The nanobody covered a mostly helical surface of a zinc-finger domain-containing protein from Paenibacillus, where exposed leucines and small glycines lay among charged and polar side chains.

Target sequence: MKAEVRRERVKLLMEIDRIQQPCDGCRTRAHFNNLKDATGLSHACKACPVGKKLSQYGNKLLKLT

Starting nanobody: EVQLVESGGGLVQPGGSLTLSCAASGSISSFNNVAWYRQAPGKKRELVAEILKDGDTDYMDSVKGRFTISRDNAKNSVYLQMNSLRAEDTAVYYCAAYHYSPGSPLYRHWGQGTLVTVSS

Folding the sequences together gives this model.
């Protein structure tokens, strides 16, 4: 792995950890997990401001080679 | 939801070795990456190592040459082989698995952690 890619990956992963803290203990996430309803969870997280921000970070990771 | 369980932590003398395991309840091959983190008391959490879906790996500088991350898809597990352990490696070690794809939210799954203590 190139050093520039490594540094950017580490930065993105640490930022994701910080952004995802409000999702720890999230009642909506617990609800859909108890129902084993991954589709419902995905829809709820897409509508959430935190979920939208995390999707942007996921896209950055996908483009980083 | 995928569950991750770490194991293999314990007390070891300096210079010793441990193998940490991260077992997933689902298919480990579906994750974009799996990472090991560690956090010592009073310190920031650190990214120790990661393994990508294509098998590429990366390590923090202080563990290069001593630690090896690996994946066994048949056992749905990721491992951290830790050799030449030092007191500064003392921490709780966590595995995290990341799933992300275009148009979907990113999901990160944590394990509960396993304690590694390196002491005389």

All structures and outcomes described here were predicted by computation, and none was measured. Numbering runs sequentially along each chain, not by an antibody scheme, and residues belong to the binder unless marked as the target's. Each round was compared with the baseline, the best design up to that point.

## Round 1

D56S+D58N+P102R changed two CDR2 aspartates and a CDR3 proline. Asp56 had grazed target Met1, Asp58 had formed a salt bridge with target Arg6, and Pro102 had rested on target Leu62. With these substitutions in place, the binder was predicted to match the baseline, which was kept. Asn58 still lay against target Met1 and Arg6 without the bridge, suggesting that its charge was dispensable in this setting.

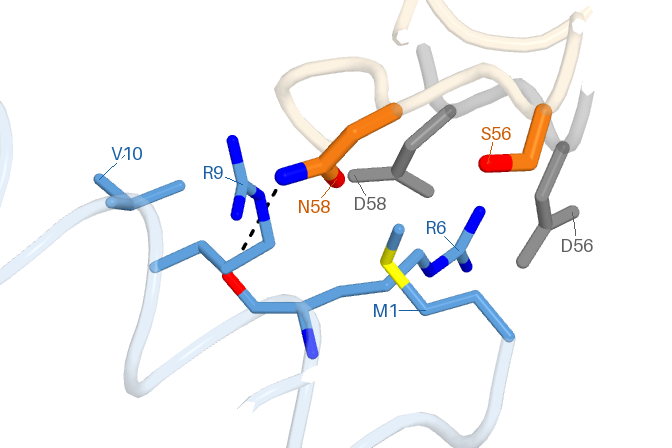
D58N and D56S near target Met1, Arg6 and Arg9, with old side chains gray, new ones orange and target residues blue. Dashes in these pictures mark polar contacts in a single prediction; the text follows the consensus of the predictions, so the two can differ.

## Round 2

L52T+Y98N+S104P altered Leu52, which lay against target Met1 and Arg9, Tyr98, against target Leu13, and Ser104, which shared a backbone hydrogen bond with target Ser55. Relative to the baseline, the set sharply lowered predicted affinity. No reliable pose emerged. Proline may have distorted CDR3, or the smaller polar residues may have given up packing.

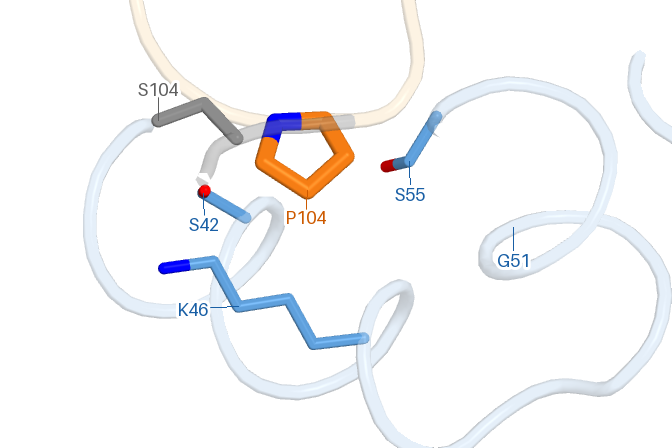
S104P beside target Ser42, Lys46 and Ser55.

## Round 3

L52D+L106Y+Y107V changed Leu52 again, along with Leu106, which touched target Ile16 and Leu54, and Tyr107, which touched target Leu41. In this variant, the binder's modelled hold was weaker. Its placement was uncertain, though tyrosine may have been too bulky for the space Leu106 filled.

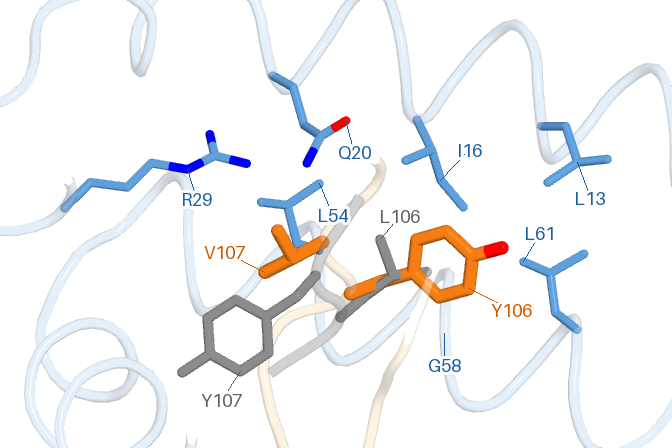
L106Y and Y107V near target Ile16, Gln20 and Leu54.

## Round 4

L52Y+Y100W+P105D enlarged Leu52 and Tyr100, the latter lying on target Gly58, Leu61 and Leu62, and replaced Pro105, on target Cys45 and Lys46. The predicted effect on binding was strongly negative. Without a dependable structure, crowding by the larger rings and loss of proline's rigidity were both possible causes.

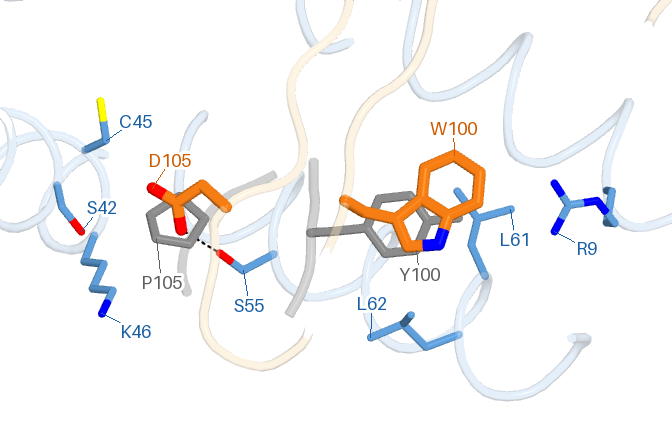
Y100W and P105D with target Cys45, Lys46, Leu61 and Leu62.

## Round 5

E50Y+D56E+Y107R replaced Glu50, the salt-bridge partner of target Arg9, as well as the peripheral Asp56 and Tyr107 on target Leu41. With these in place, the binder was predicted to underperform the baseline. No pose was settled, but tyrosine could not have kept the charge pair, a plausible cost.

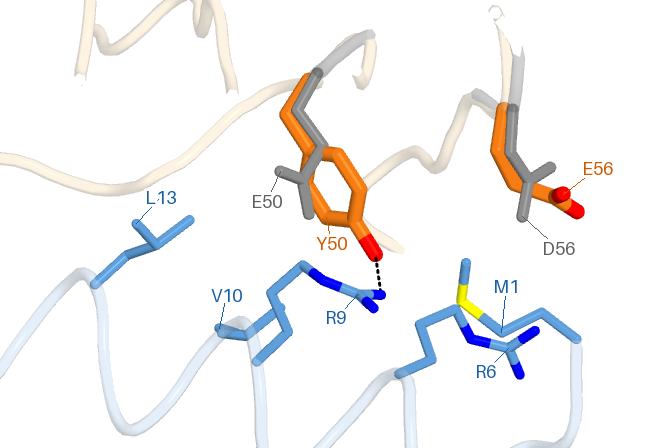
E50Y and D56E near target Met1, Arg6 and Arg9.

## Round 6

Y100H+Y107R exchanged two CDR3 tyrosines, the first on target Gly58, Leu61 and Leu62 and the second on target Leu41. The pair raised predicted affinity and became the new baseline.

His100 kept target Gly58 and Leu62, while Arg107 lay along target Gln20 and Arg29 despite the like charge. Tyr98 now reached target Leu61, Pro105 target Gly51, and Leu106 target Gly58. This reseating of the loop may have outweighed the lost bridge from Arg45 to target Asp17.

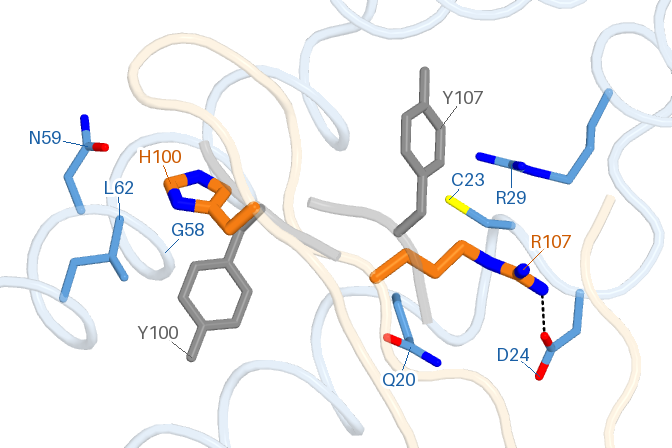
Y107R and Y100H with target Gln20, Arg29, Gly58 and Leu62.

## Round 7

S104Q+R107W lengthened Ser104, next to target Ser55, and replaced the new arginine on target Gln20 and Arg29. In this variant, the computed hold on the target was weaker. Gln104 added a hydrogen bond to target Ser42 and Trp107 met target Arg29 and Cys45, but Tyr98, Arg108 and Trp110 lost packing on target Leu61, Leu13 and Asp17, respectively. The local gains may have come at the expense of the overall fit.

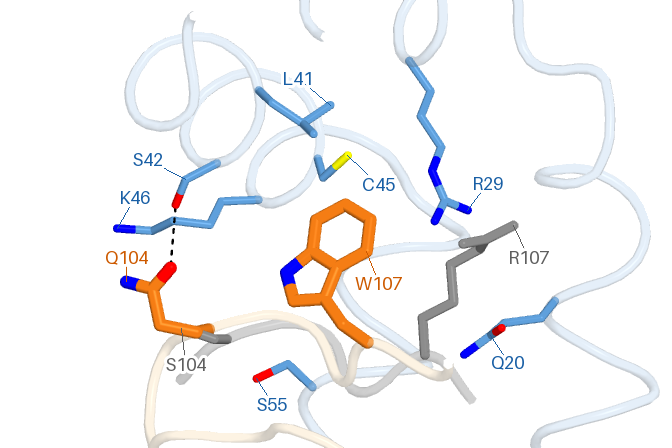
R107W and S104Q near target Arg29, Ser42, Cys45 and Ser55.

## Round 8

S104N+R108G changed Ser104 again and removed the Arg108 side chain, which touched target Leu13 and paired with target Asp17. The predicted effect was neutral, and the baseline stood. Asn104 only brushed target Ser42, while Gly108 retained the backbone hydrogen bond to target Gln20. That bond may have mattered more than the salt bridge.

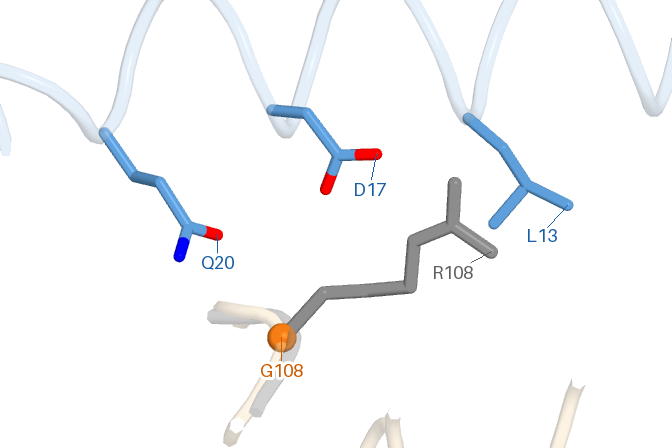
R108G beside target Leu13, Asp17 and Gln20.

## Round 9

H100L+S104H+R108W replaced His100, on target Gly58 and Leu62, and put rings at the two positions just tested. With these in place, the binder fell far below the baseline in the prediction. No trustworthy pose was found. Since glycine had been tolerated at 108, added bulk seemed a likelier problem there than lost charge, though no substitution was isolated.

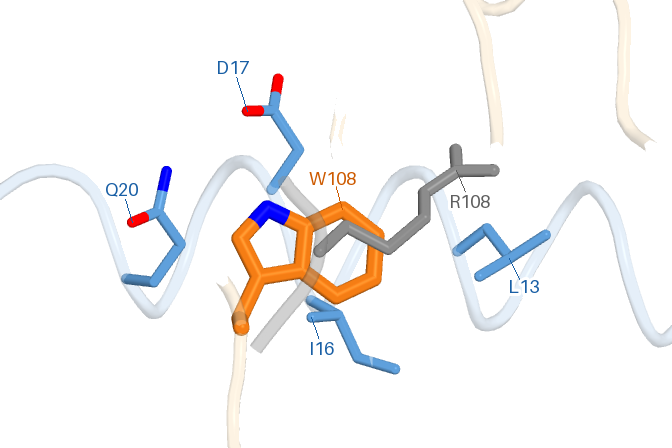
R108W near target Leu13, Ile16, Asp17 and Gln20.

## Round 10

Y98D+S104H removed the ring lying on target Leu13 and Leu61 and again replaced the serine by target Ser55. The pair kept predicted affinity at about baseline and was not carried forward. Asp98 scarcely reached target Leu13, but His104 hydrogen-bonded to target Ser42 and Arg45 regained target Asp17, possibly in compensation. Histidine at 104 was therefore unlikely to explain round 9 by itself.

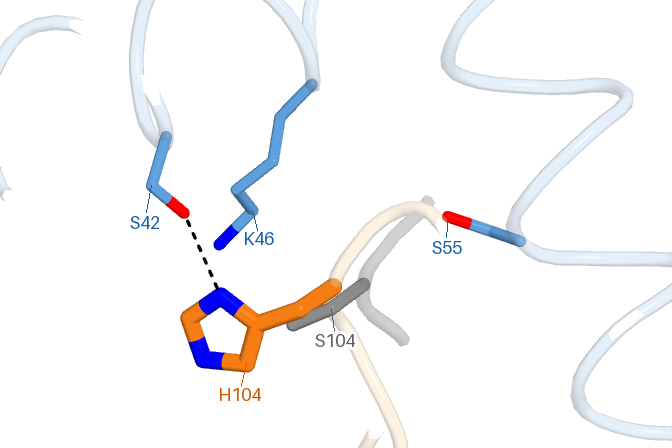
S104H with target Ser42, Lys46 and Ser55.

## Round 11

N32F+Y98V enlarged Asn32 in CDR1, which had only skimmed target Leu62, and shrank Tyr98 on target Leu13 and Leu61. The variant's predicted hold was weaker. Phe32 met target Arg9, Leu61, Leu62 and Thr65, yet Val98 hardly reached its leucines and Leu106 left target Ile16. The new ring apparently did not repay the packing lost elsewhere.

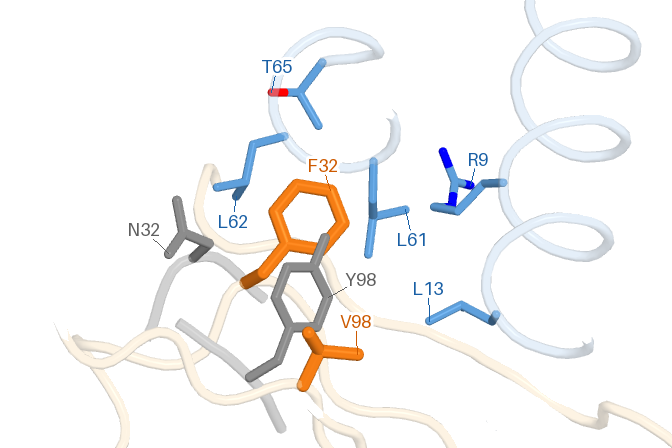
N32F and Y98V near target Leu13, Leu61, Leu62 and Thr65.

## Round 12

D54S+H100I+R107E changed Asp54, which had no stable contact, His100, on target Gly58 and Leu62, and Arg107, beside target Gln20 and Arg29. The effect on modelled binding was positive, and all three entered the baseline.

Ile100 sat against target Leu61 and Leu62, an aliphatic side chain suited to an aliphatic patch. Glu107 formed a salt bridge with target Arg29, while Glu1 lost its own bridge to that residue. Either new contact could have helped, and their contributions were not separated.

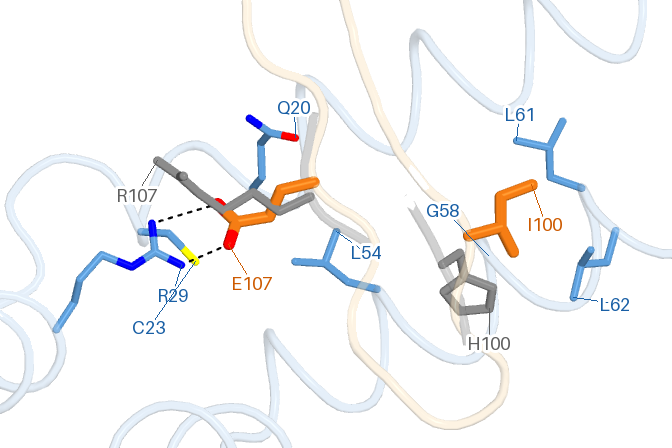
R107E and H100I with target Gln20, Arg29, Leu61 and Leu62.

## Round 13

D58N+I100Y+E107R removed the acids paired with target Arg6 and Arg29 and restored tyrosine over target Leu61 and Leu62. With these in place, the binder was predicted to underperform the baseline. Asn58 kept packing without a bridge, and Arg107 found no steady partner. Tyr100 covered both leucines, but Tyr98 lost target Leu61 and a hydrogen bond to target Arg9, perhaps displaced by the neighbouring ring.

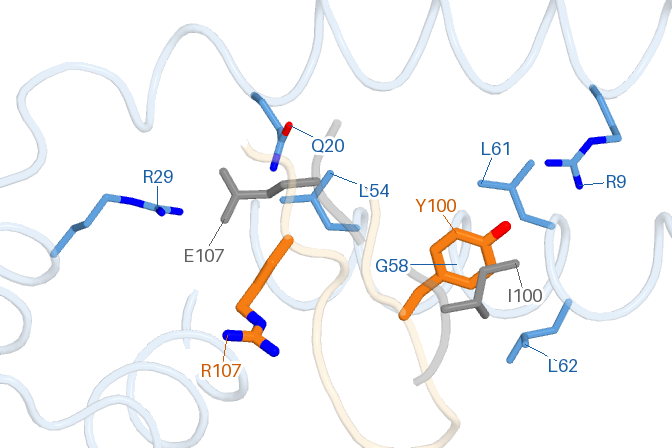
I100Y and E107R near target Arg9, Arg29, Leu61 and Leu62.

## Round 14

D58G+P105G stripped Asp58, on target Met1 and Arg6, and Pro105, nestled among target Cys45, Lys46, Gly51 and Leu54. Against the baseline, the pair greatly lowered computed affinity. Both glycines made only glancing contact, and the binder shifted position. Lost packing and a more flexible CDR3 were likely contributors.

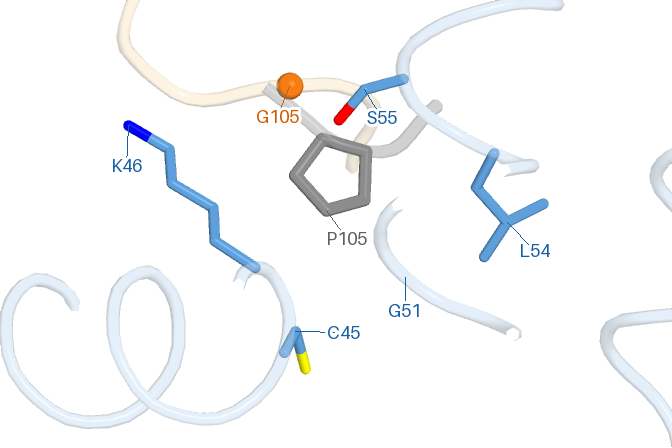
P105G among target Cys45, Lys46, Gly51 and Leu54.

## Round 15

E50D+G103D+E107S shortened the glutamates bridging to target Arg9 and Arg29 and added a side chain at Gly103, loosely adjacent to target Lys46, Ser55 and Asn59. In this variant, the predicted hold was far weaker, with no well-defined pose. Asp50 may have fallen short of its arginine, and Ser107 had no charge to offer.

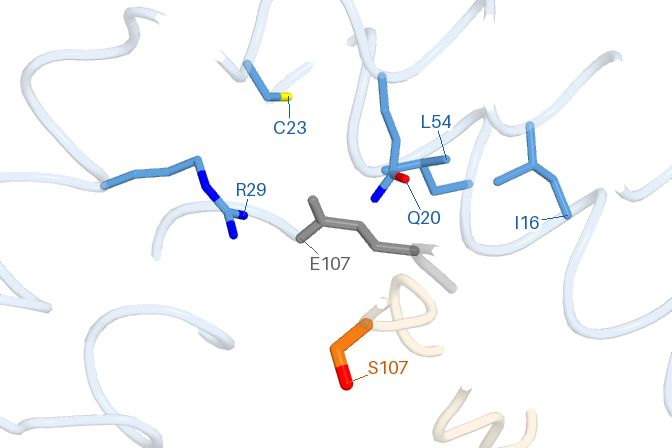
E107S beside target Gln20, Cys23 and Arg29.

## Round 16

D58N+I100Y revisited the aspartate on target Arg6 and the isoleucine on target Leu61 and Leu62, this time leaving Glu107 intact. The predicted effect was negative. Asn58 hydrogen-bonded to the backbone of target Arg6, but Tyr59 lost its bond to that residue and Tyr98 again lost target Arg9. The decline in round 13 thus had not required E107R. The earlier tolerance of D58N pointed tentatively to Tyr100.

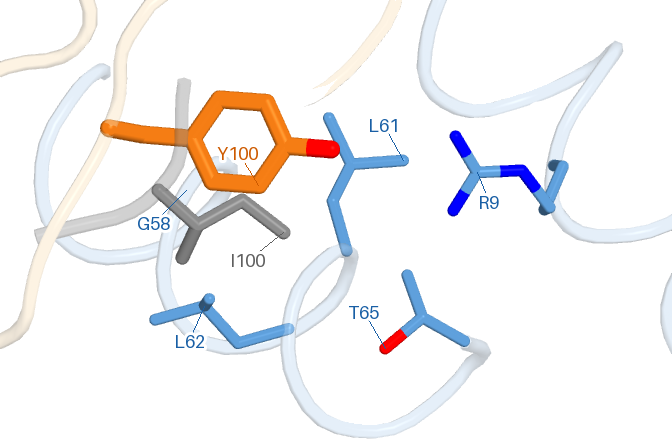
I100Y with target Gly58, Leu61 and Leu62.

## Round 17

E107D+R108Y shortened the acid paired with target Arg29 and replaced the arginine on target Leu13 and Asp17. With both in place, the binder was predicted to trail the baseline by a wide margin. It could not be placed reliably. As in round 9, an aromatic residue at 108 may have crowded the target helix, although the shorter acid could also have contributed.

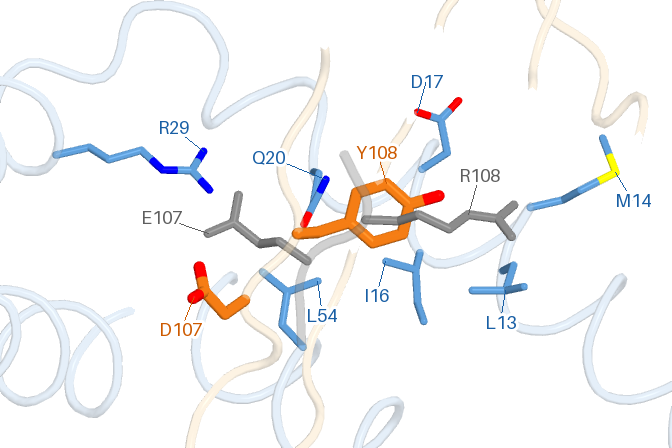
R108Y and E107D near target Leu13, Asp17, Gln20 and Arg29.

## Round 18

Y59Q+P105T changed Tyr59, which made a backbone hydrogen bond with target Arg6, and Pro105, on target Cys45, Lys46, Gly51 and Leu54. The pair lowered predicted affinity far below baseline. Gln59 lost the bond, Thr105 kept only target Cys45 and Lys46, and Ile100 and Leu106 slipped off target Leu61 and Gly58, respectively. Proline may have been holding its neighbours in position.

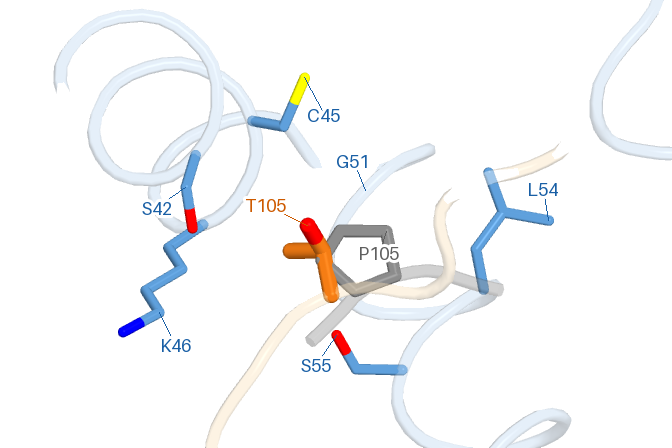
P105T among target Cys45, Lys46, Gly51 and Leu54.

## Round 19

G103D+E107R replaced the glycine lying loosely near target Asn59 and reversed the charge paired with target Arg29. In this variant, the modelled hold was stronger, and both substitutions were kept.

Asp103 made backbone and side-chain hydrogen bonds with target Asn59. Arg107 stretched along target Gln20, Cys23 and Arg29, so hydrogen bonding and packing plausibly outweighed the repulsion. This also made Asp103 a less likely cause of the drop in round 15.

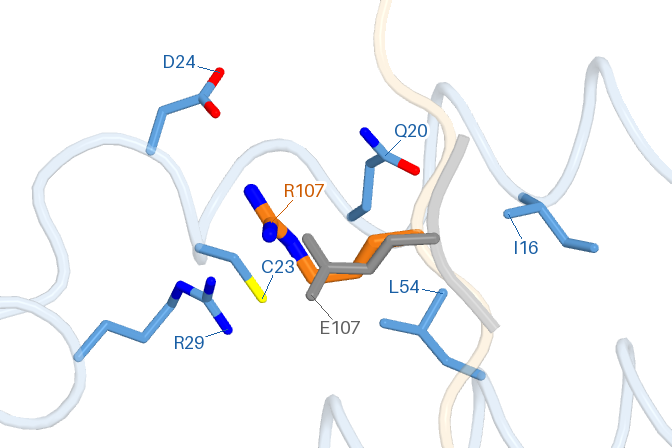
E107R beside target Gln20, Cys23, Asp24 and Arg29.

## The resulting design

The round 19 design was the best overall and was predicted to bind far better than the start. It carried D54S+Y100I+G103D+Y107R.

Final sequence: EVQLVESGGGLVQPGGSLTLSCAASGSISSFNNVAWYRQAPGKKRELVAEILKSGDTDYMDSVKGRFTISRDNAKNSVYLQMNSLRAEDTAVYYCAAYHISPDSPLRRHWGQGTLVTVSS

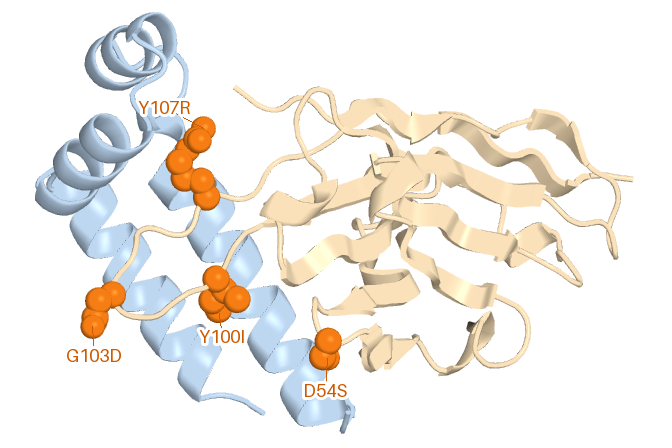
The whole final complex, with the target pale blue, the binder pale orange and side chains that differ from the start as orange spheres.

## What this target wanted

The predictions favored a CDR3 fitted closely to the target's hydrophobic helical surface: Ile100 on target Leu61 and Leu62, Pro105 against target Cys45, Lys46 and Gly51, and Leu106 on target Ile16 and Gly58. Around these, the best design had Asp103 hydrogen-bonding to target Asn59, and Glu50 and Asp58 pairing with target Arg9 and Arg6. At 107, both glutamate and arginine appeared in improvements, suggesting that a long polar side chain along target Gln20 mattered more than its charge.

Position 104 accepted asparagine or histidine, and the Tyr98 ring, the Arg108 side chain and the Asp58 charge were each expendable in one combination. The predictions disfavored every variant that replaced Pro105, Glu50 or Leu52, put an aromatic residue at 108, or introduced tyrosine or tryptophan at 100, though each such change came with others. Extra contacts from bulkier residues were not favored when they came with lost packing along CDR3.